The target is a helix-turn-helix domain-containing protein.

Target sequence: MFRKDAGQNAPLLRHKTKGKSRIMNQNQAKEYYEKLFVNYPDVLSVEEATTLLGFKSQTAIIRRIHQHRIRCLKVGRSFMIPKEYLIDYLLDS

Starting binder sequence: MSIDEMIEDLEMMIAIMKVLMKRLKELEKESRKAKKLPKKERRKAEKAIRKETKKIRKRLRKIEKAFGKLVMELVKEMRKELAKQ

Structure prediction before any mutation:
């Protein structure tokens, strides 16, 4: 069972590996998020990623990065976050 | 930073550079199309294009510097590991 609520805290597409009848496969869920976030750039700042994921503060993104839940490139003090990795985070949540 | 971690970061830098270069090409095409818009719409589009282009170029410069430094560090660590052989 999947919801189409992008931008909320905690994604609703998290799903256990189990029966096949009620669940979008991973490719379908990925395509759903790609369409949902089509207007976001392919590489995001922390501010943009915060908005995309619906977090209230950038601290939430930074915490997920330190926890290795969101993969990104850090150059100096700048974070560069591929949209694909944010979608991966949503799919794994 | 381990050798494997350095390689992963270099790969990510390359992937991000490819995405940013592709976007720069798209923005150049959008700039050409914007010249055919009515004056008010044209000025709005051109401002947005310049802003995004500047942001992308700044990111590419940061990646370029980090890439060079990380390649040098990787070579140093690989030489160190090979000297243990």
């Amino acid at each position: 069972m999947f919801r189409k609520d992008a931008g909320q805290n905690a994604p609703l597409l998290r799903h256990k590996t189990k029966g096949k009848s009620r669940i979008m496969n991973q490719n379908q869920a990925k395509e759903y998020y790609e369409k949902l976030f089509v207007n976001y750039p392919d590489v995001l700042s922390v501010e943009e990623a915060t908005t995309l994921l619906g977090f209230k503060s950038q601290t939430a993104i930074i915490r997920r990065i330190h926890q290795h839940r969101i993969r990104c490139l850090k150059v100096g003090r700048s974070f560069m976050i591929p949209k694909e990795y944010l979608i991966d985070y949503l799919l794994d949540s | 930073m381990s050798i494997d971690e350095m390689i992963e970061d270099l790969e990510m830098m390359i992937a991000i550079m490819k995405v940013l270069m592709k976007r720069l090409k798209e923005l150049e095409k959008e700039s050409r199309k914007a010249k055919k818009l009515p004056k008010k719409e044209r000025r709005k589009a051109e401002k947005a294009i310049r802003k995004e282009t500047k942001k992308i170029r700044k990111r590419l410069r940061k990646i370029e510097k980090a890439f060079g430094k990380l390649v040098m560090e990787l070579v140093k660590e690989m030489r160190k590991e090979l000297a243990k052989q």

All structures and outcomes here were predicted computationally, and none has been tested by experiment.

## Design 1: L20W

Leu20, on the binder's first helix, rested against the target's Val43, and L20W replaced it with tryptophan. Predicted binding was far weaker, so the starting binder remained the current lead. The mutant could not be placed on the target with any confidence. Most likely the indole was too large for the space that leucine had occupied.

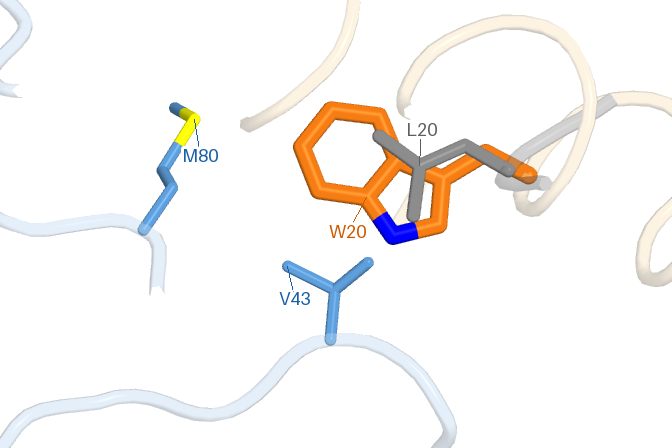
L20W near the target's Val43 and Met80, with the old side chain in gray, the new one in orange and target residues in blue. In every panel, a dashed line is a polar contact in that particular model; some don't hold up in repeat predictions, and the text doesn't count them.

## Design 2: K55R

On the binder's second helix, K55R exchanged a lysine that formed a salt bridge with the target's Glu48. The modelled interaction got stronger, and this design became the current lead. Arg55 made the same salt bridge, so the gain involved no new partner. Arginine's longer reach and broad guanidinium group may have met the carboxylate with better geometry.

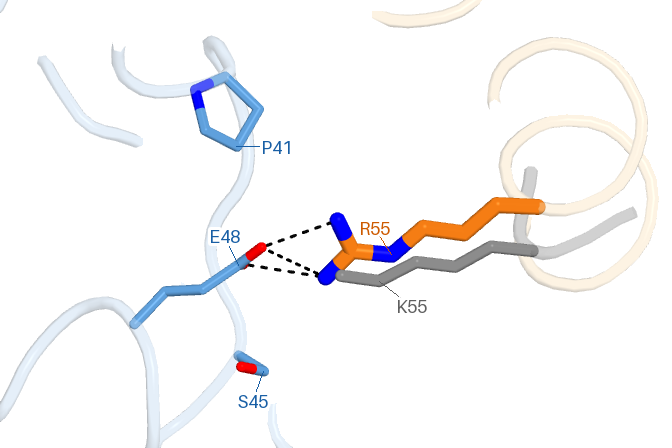
K55R with the target's Pro41, Ser45 and Glu48.

## Design 3: R61E

R61E reversed the charge of Arg61, a second-helix residue with no lasting contact to the target. Computed binding stayed about level, and the mutation was not kept. Glu61 found no partner either, which probably explains why its charge mattered so little.

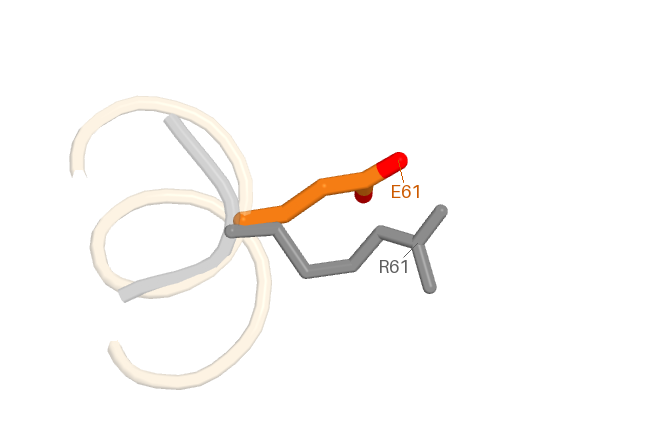
R61E, with no target residue near enough to show.

## Design 4: I16K

The binder's Ile16 sat on the first helix against the target's Val43, Leu73 and Pro82, and I16K put a lysine there. This design was predicted to bind much more weakly than the current lead. The binder settled in a different orientation, with Lys16 making no consistent contact. Burying a charge among those nonpolar side chains was presumably too costly for the original arrangement to survive.

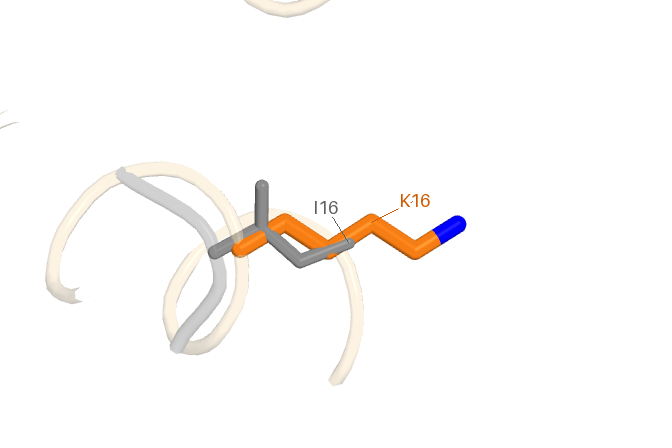
I16K, with the previous binder superimposed on the new pose and no target residue close enough to draw.

## Design 5: M13L

M13L substituted leucine for a first-helix methionine that leaned on the target's Leu73. Computed binding went down sharply. No reliable placement of the binder emerged, leaving no new contacts to interpret. Both residues are hydrophobic and similar in size, so shape is the likelier cause: a branched side chain may not fit where the flexible, unbranched methionine did.

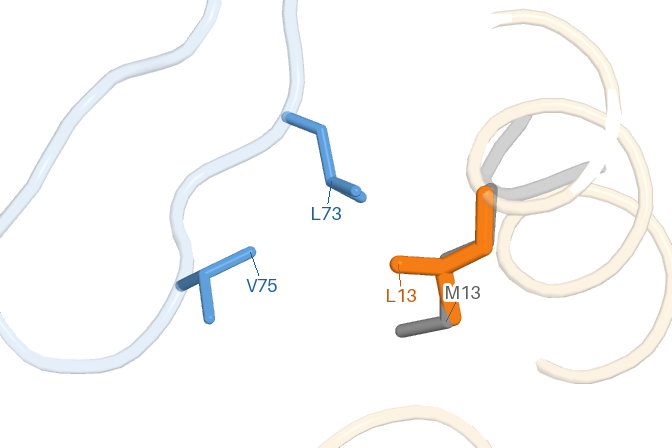
M13L beside Leu73 and Val75 of the target.

## Design 6: R55Y

R55Y placed a tyrosine where the binder's Arg55 had paired with the target's Glu48. The modelled interaction got weaker, and arginine stayed. Tyr55 only grazed the target's Ser45. The neutral ring could not form the salt bridge and apparently offered little in exchange.

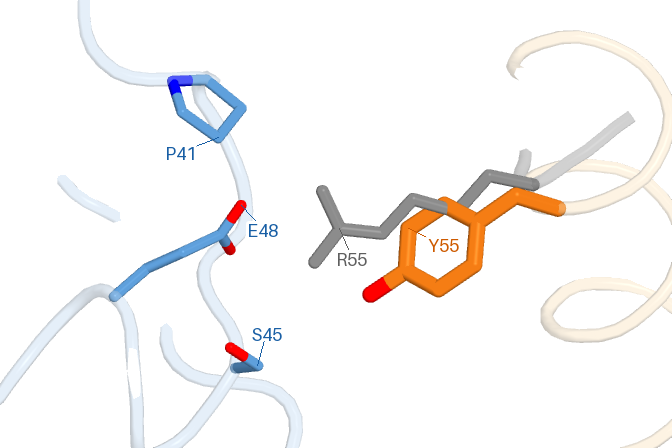
R55Y with Pro41, Ser45 and Glu48 of the target.

## Design 7: M13V

With M13V, the binder methionine lying against the target's Leu73 became a shorter valine. Predicted binding was far weaker than for the current lead. Yet Val13 still touched Leu73, and the binder's Ile16 gained contact with the target's Met80, so the contacts alone do not explain the drop. Taken with M13L, it suggests that this position depends on methionine's reach or flexibility.

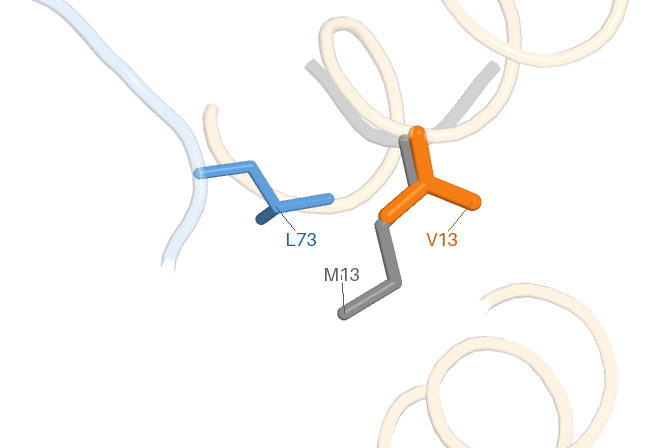
M13V next to the target's Leu73.

## Design 8: R59Q

Arg59, on the binder's second helix, hydrogen-bonded to the backbone of the target's Val43 and lay against both Val43 and Met80. R59Q changed it to glutamine. Computed binding went up, making K55R+R59Q the current lead.

Gln59 kept the backbone hydrogen bond and the Met80 contact, though it no longer packed against Val43. One helical turn away, the binder's Arg55 now rested on the target's Pro41 and made its own hydrogen bond to the Val43 backbone. The binder's Lys62 lost a hydrogen bond to the target's Ser78. A smaller, neutral neighbour plausibly let Arg55 settle closer to the target, outweighing those losses.

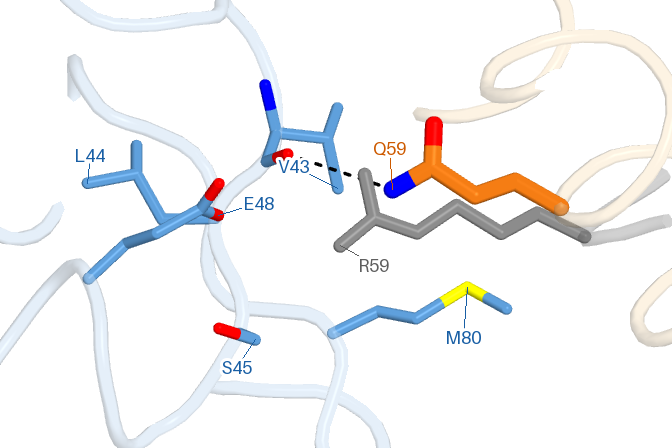
R59Q among the target's Val43, Leu44, Ser45, Glu48 and Met80.

## Design 9: V71F

Farther along the second helix, V71F enlarged a valine that had no stable contact with the target. The modelled interaction was essentially unchanged, and the current lead kept its valine. Phe71 did not engage the target either, so the added hydrophobic surface seems to have gone unused.

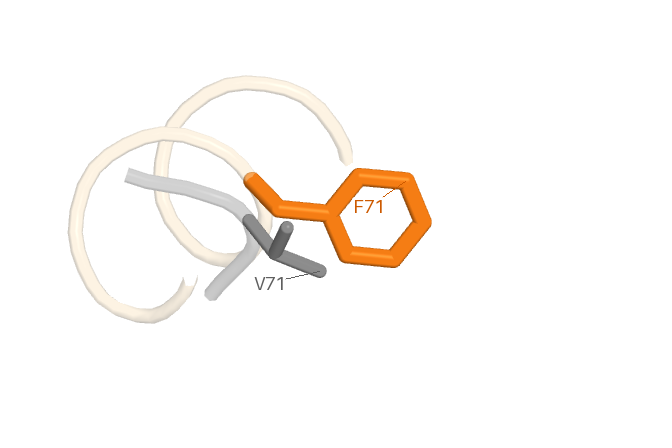
V71F, with no target residue within drawing distance.

## Design 10: V19I

V19I added one carbon to the binder's Val19, which lay against the target's Asp42. The design was predicted to bind more tightly, and V19I+K55R+R59Q became the current lead. Ile19 held on to Asp42 and also reached the target's Pro82. The extra carbon probably filled a small gap beside the proline ring, extending the nonpolar patch around the binder's Ile16.

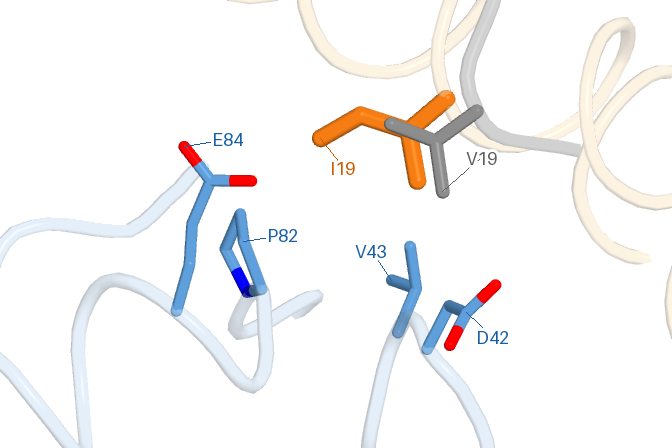
V19I with the target's Asp42, Val43, Pro82 and Glu84.

## Design 11: D9L

Asp9, early in the binder's first helix, only brushed the target's Leu73, and D9L made it a leucine. Predicted binding hardly moved, so the mutation was not carried forward. Leu9 did pack against Leu73, as did the binder's Ile63. These extra contacts brought no clear benefit, perhaps because the binder's Met12, Met13 and Ile16 already covered much of that leucine.

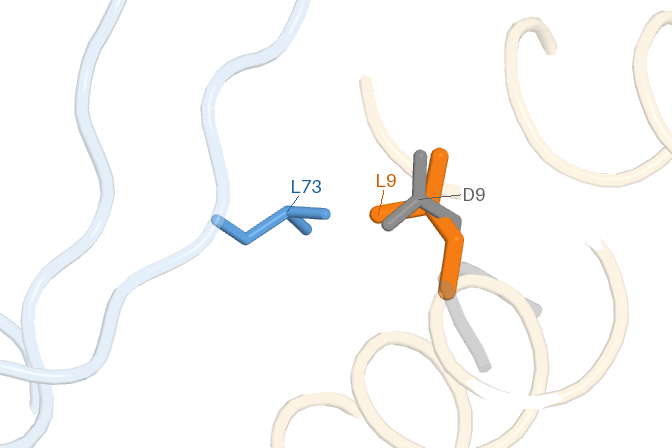
D9L beside the target's Leu73.

## Design 12: Q59F

Q59F put phenylalanine in place of the binder glutamine that hydrogen-bonded to the target's Val43 backbone and touched Met80. Computed binding went down relative to the current lead. Phe59 lay against Val43 and Met80, and the binder's Ala66 picked up the target's Val75, but the hydrogen bond from position 59 was gone. The added packing apparently did not make up for it.

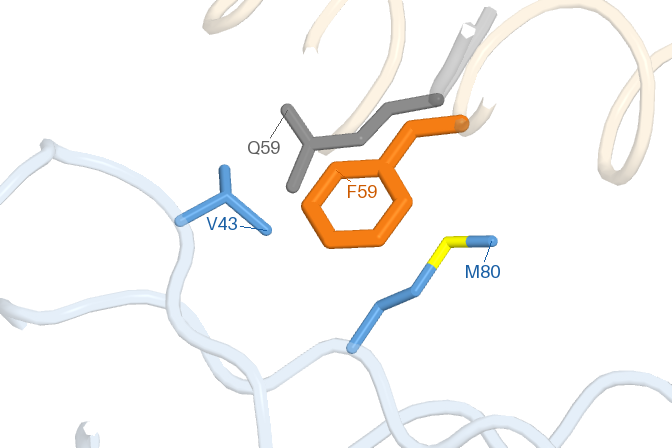
Q59F with Val43 and Met80 of the target.

## Design 13: R23T

The binder's Arg23 made only glancing contact with the target's Asp42 before R23T shortened it to threonine. The modelled interaction got weaker, and arginine was retained. Thr23 actually formed a hydrogen bond to Asp42, so the direct contacts do not account for the result. One possibility is that arginine supplied a longer-range attraction to the aspartate, which a neutral residue could not.

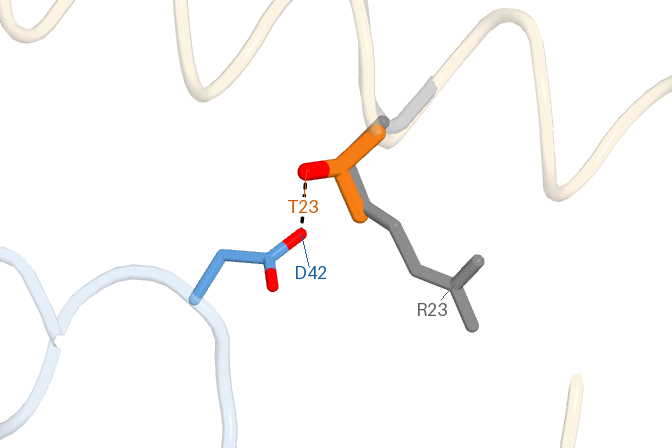
R23T near the target's Asp42.

## Design 14: I19T

I19T introduced a threonine where the binder's Ile19 spanned the target's Asp42 and Pro82. This design was predicted to bind more weakly than the current lead. Thr19 touched Asp42 but no longer Pro82, and the binder's Met12 lost contact with the target's Arg71. Valine and threonine both fell short of the proline and both fared worse than isoleucine, which points to nonpolar reach as the useful property.

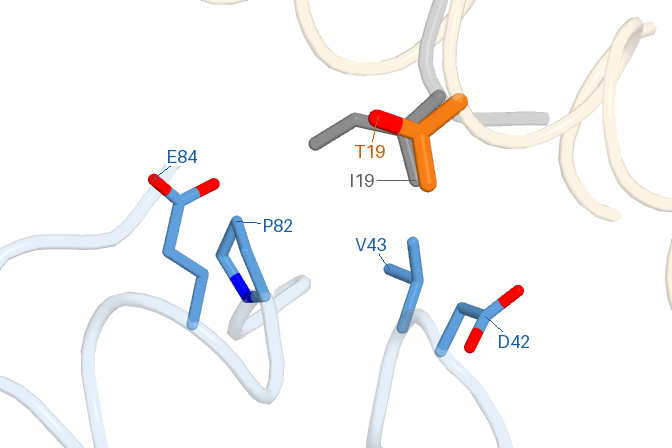
I19T with Asp42, Val43, Pro82 and Glu84 of the target.

## Design 15: I16T

I16T made the same exchange at the binder's Ile16, nestled among the target's Val43, Leu73 and Pro82. Predicted binding was weaker, and isoleucine stayed. Thr16 retained Val43 and Leu73 but lost Pro82, while the binder's Ile63 gained contact with Leu73. Threonine branches as isoleucine does and could still occupy the site, but being smaller and more polar it probably filled it less well.

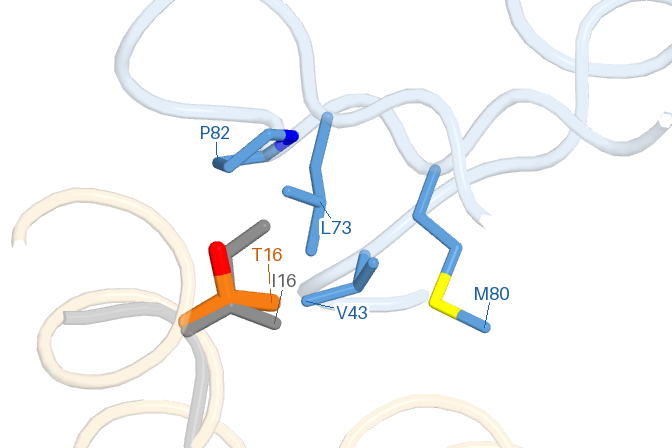
I16T among the target's Val43, Leu73, Met80 and Pro82.

## Design 16: R55A

In the current lead, Arg55 rested on the target's Pro41, hydrogen-bonded to the Val43 backbone and paired with Glu48. R55A cut it back to alanine, and computed binding went down. Ala55 had no persistent contact with the target, supporting the idea that the arginine side chain had been contributing directly.

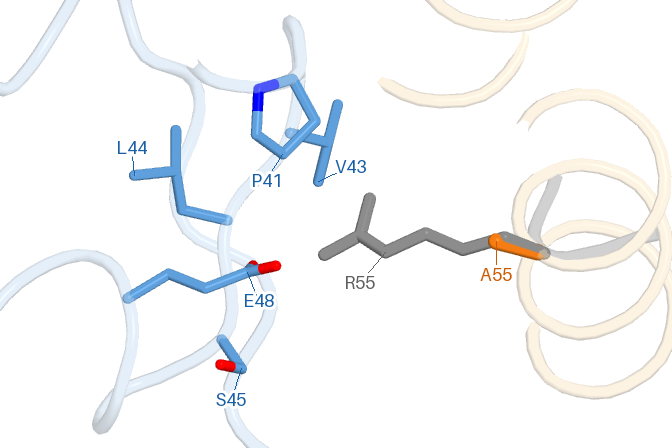
R55A with the target's Pro41, Val43, Leu44, Ser45 and Glu48.

## Design 17: Q59W

Q59W swapped in tryptophan for the binder's Gln59, which bonded to the target's Val43 backbone and leaned on Met80. The modelled interaction got weaker, leaving the current lead in place. Trp59 spread across the target's Val43, Leu44, Ser45 and Met80, and the binder's Ile63 and Ala66 reached the target's Leu73 and Val75, respectively. However, position 59 lost its hydrogen bond, and the binder's Arg55 came off the target's Pro41. As with phenylalanine, broader packing seemed a poor trade for that bond, and the bulky ring may also have crowded Arg55.

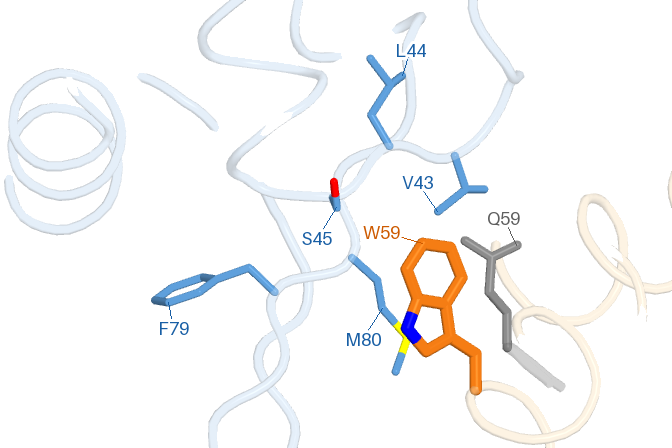
Q59W alongside the target's Val43, Leu44, Ser45, Phe79 and Met80.

## Design 18: R55M

R55M put a long but uncharged methionine in place of the binder arginine that engaged the target's Pro41, Val43 and Glu48. The mutant was predicted to bind more weakly and was set aside. Met55 made no sustained contact, and the binder's Gln59 also lost its hydrogen bond to the Val43 backbone. Length alone appeared insufficient without charge and hydrogen-bond donors, and Arg55 and Gln59 may help to position each other.

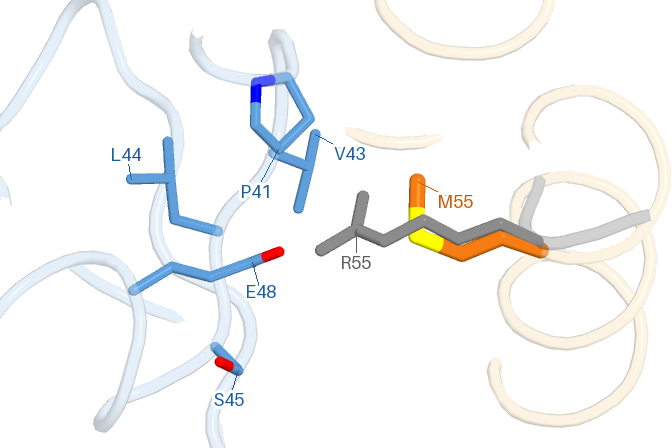
R55M near Pro41, Val43, Leu44, Ser45 and Glu48 of the target.

## Design 19: I16Q

I16Q placed a glutamine where the binder's Ile16 met the target's Val43, Leu73 and Pro82. Computed binding went down steeply, and the current lead was unchanged. The binder docked differently, with Gln16 holding no steady contact. Since a neutral amide behaved much as lysine had, the site probably disfavors polar groups in general, and long polar side chains most of all.

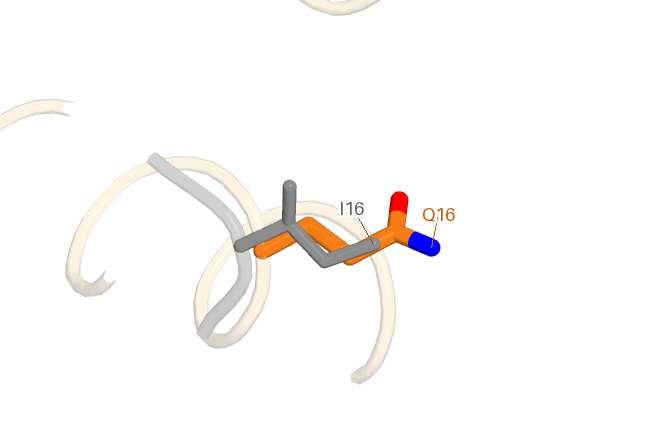
I16Q, with the previous binder overlaid on the new pose and no target residue near enough to appear.

## The final design and what the target favors

The best design overall was V19I+K55R+R59Q. Its predicted binding was far stronger than that of the starting binder, and its interface was modelled with confidence.

Final binder sequence: MSIDEMIEDLEMMIAIMKILMKRLKELEKESRKAKKLPKKERRKAEKAIRKETKRIRKQLRKIEKAFGKLVMELVKEMRKELAKQ

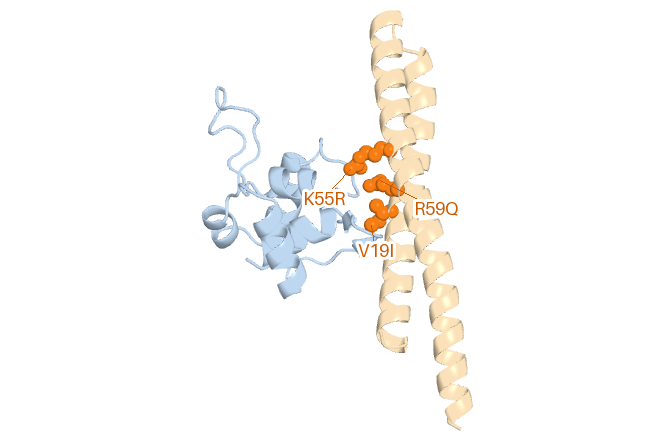
The whole final complex, with the target in pale blue, the binder in pale orange and the side chains changed by V19I+K55R+R59Q as orange spheres.

On the binder's first helix, the predictions favor a closely fitted hydrophobic face over the target's Val43, Leu73 and Pro82. That means isoleucine at position 16, an isoleucine at 19 that reaches Pro82, an unbranched methionine at 13, and leucine rather than tryptophan at 20. The binder's Met12 also lay against the target's Arg71, Cys72, Leu73 and Tyr85, and its Lys62 and Ile63 against the target's Met80, but those positions were never varied.

On the second helix, the predictions favor specific polar contacts. Arginine at 55 pairs with the target's Glu48, and a compact, neutral glutamine at 59 joins it in hydrogen-bonding to the target's Val43 backbone. Back on the first helix, arginine is preferred to threonine at 23, possibly because it offsets the repulsion between the binder's Glu26 and the target's nearby Asp42.

The changes to avoid are polar residues at binder position 16, threonine at 19, branched replacements at 13, a bulky ring at 20 or 59, and loss of the positive charge at 55. The mutations tried at 9, 61 and 71 made little difference. Extra contacts did not by themselves strengthen predicted binding, which seemed to depend on a good nonpolar fit with the salt bridge and backbone hydrogen bonds intact.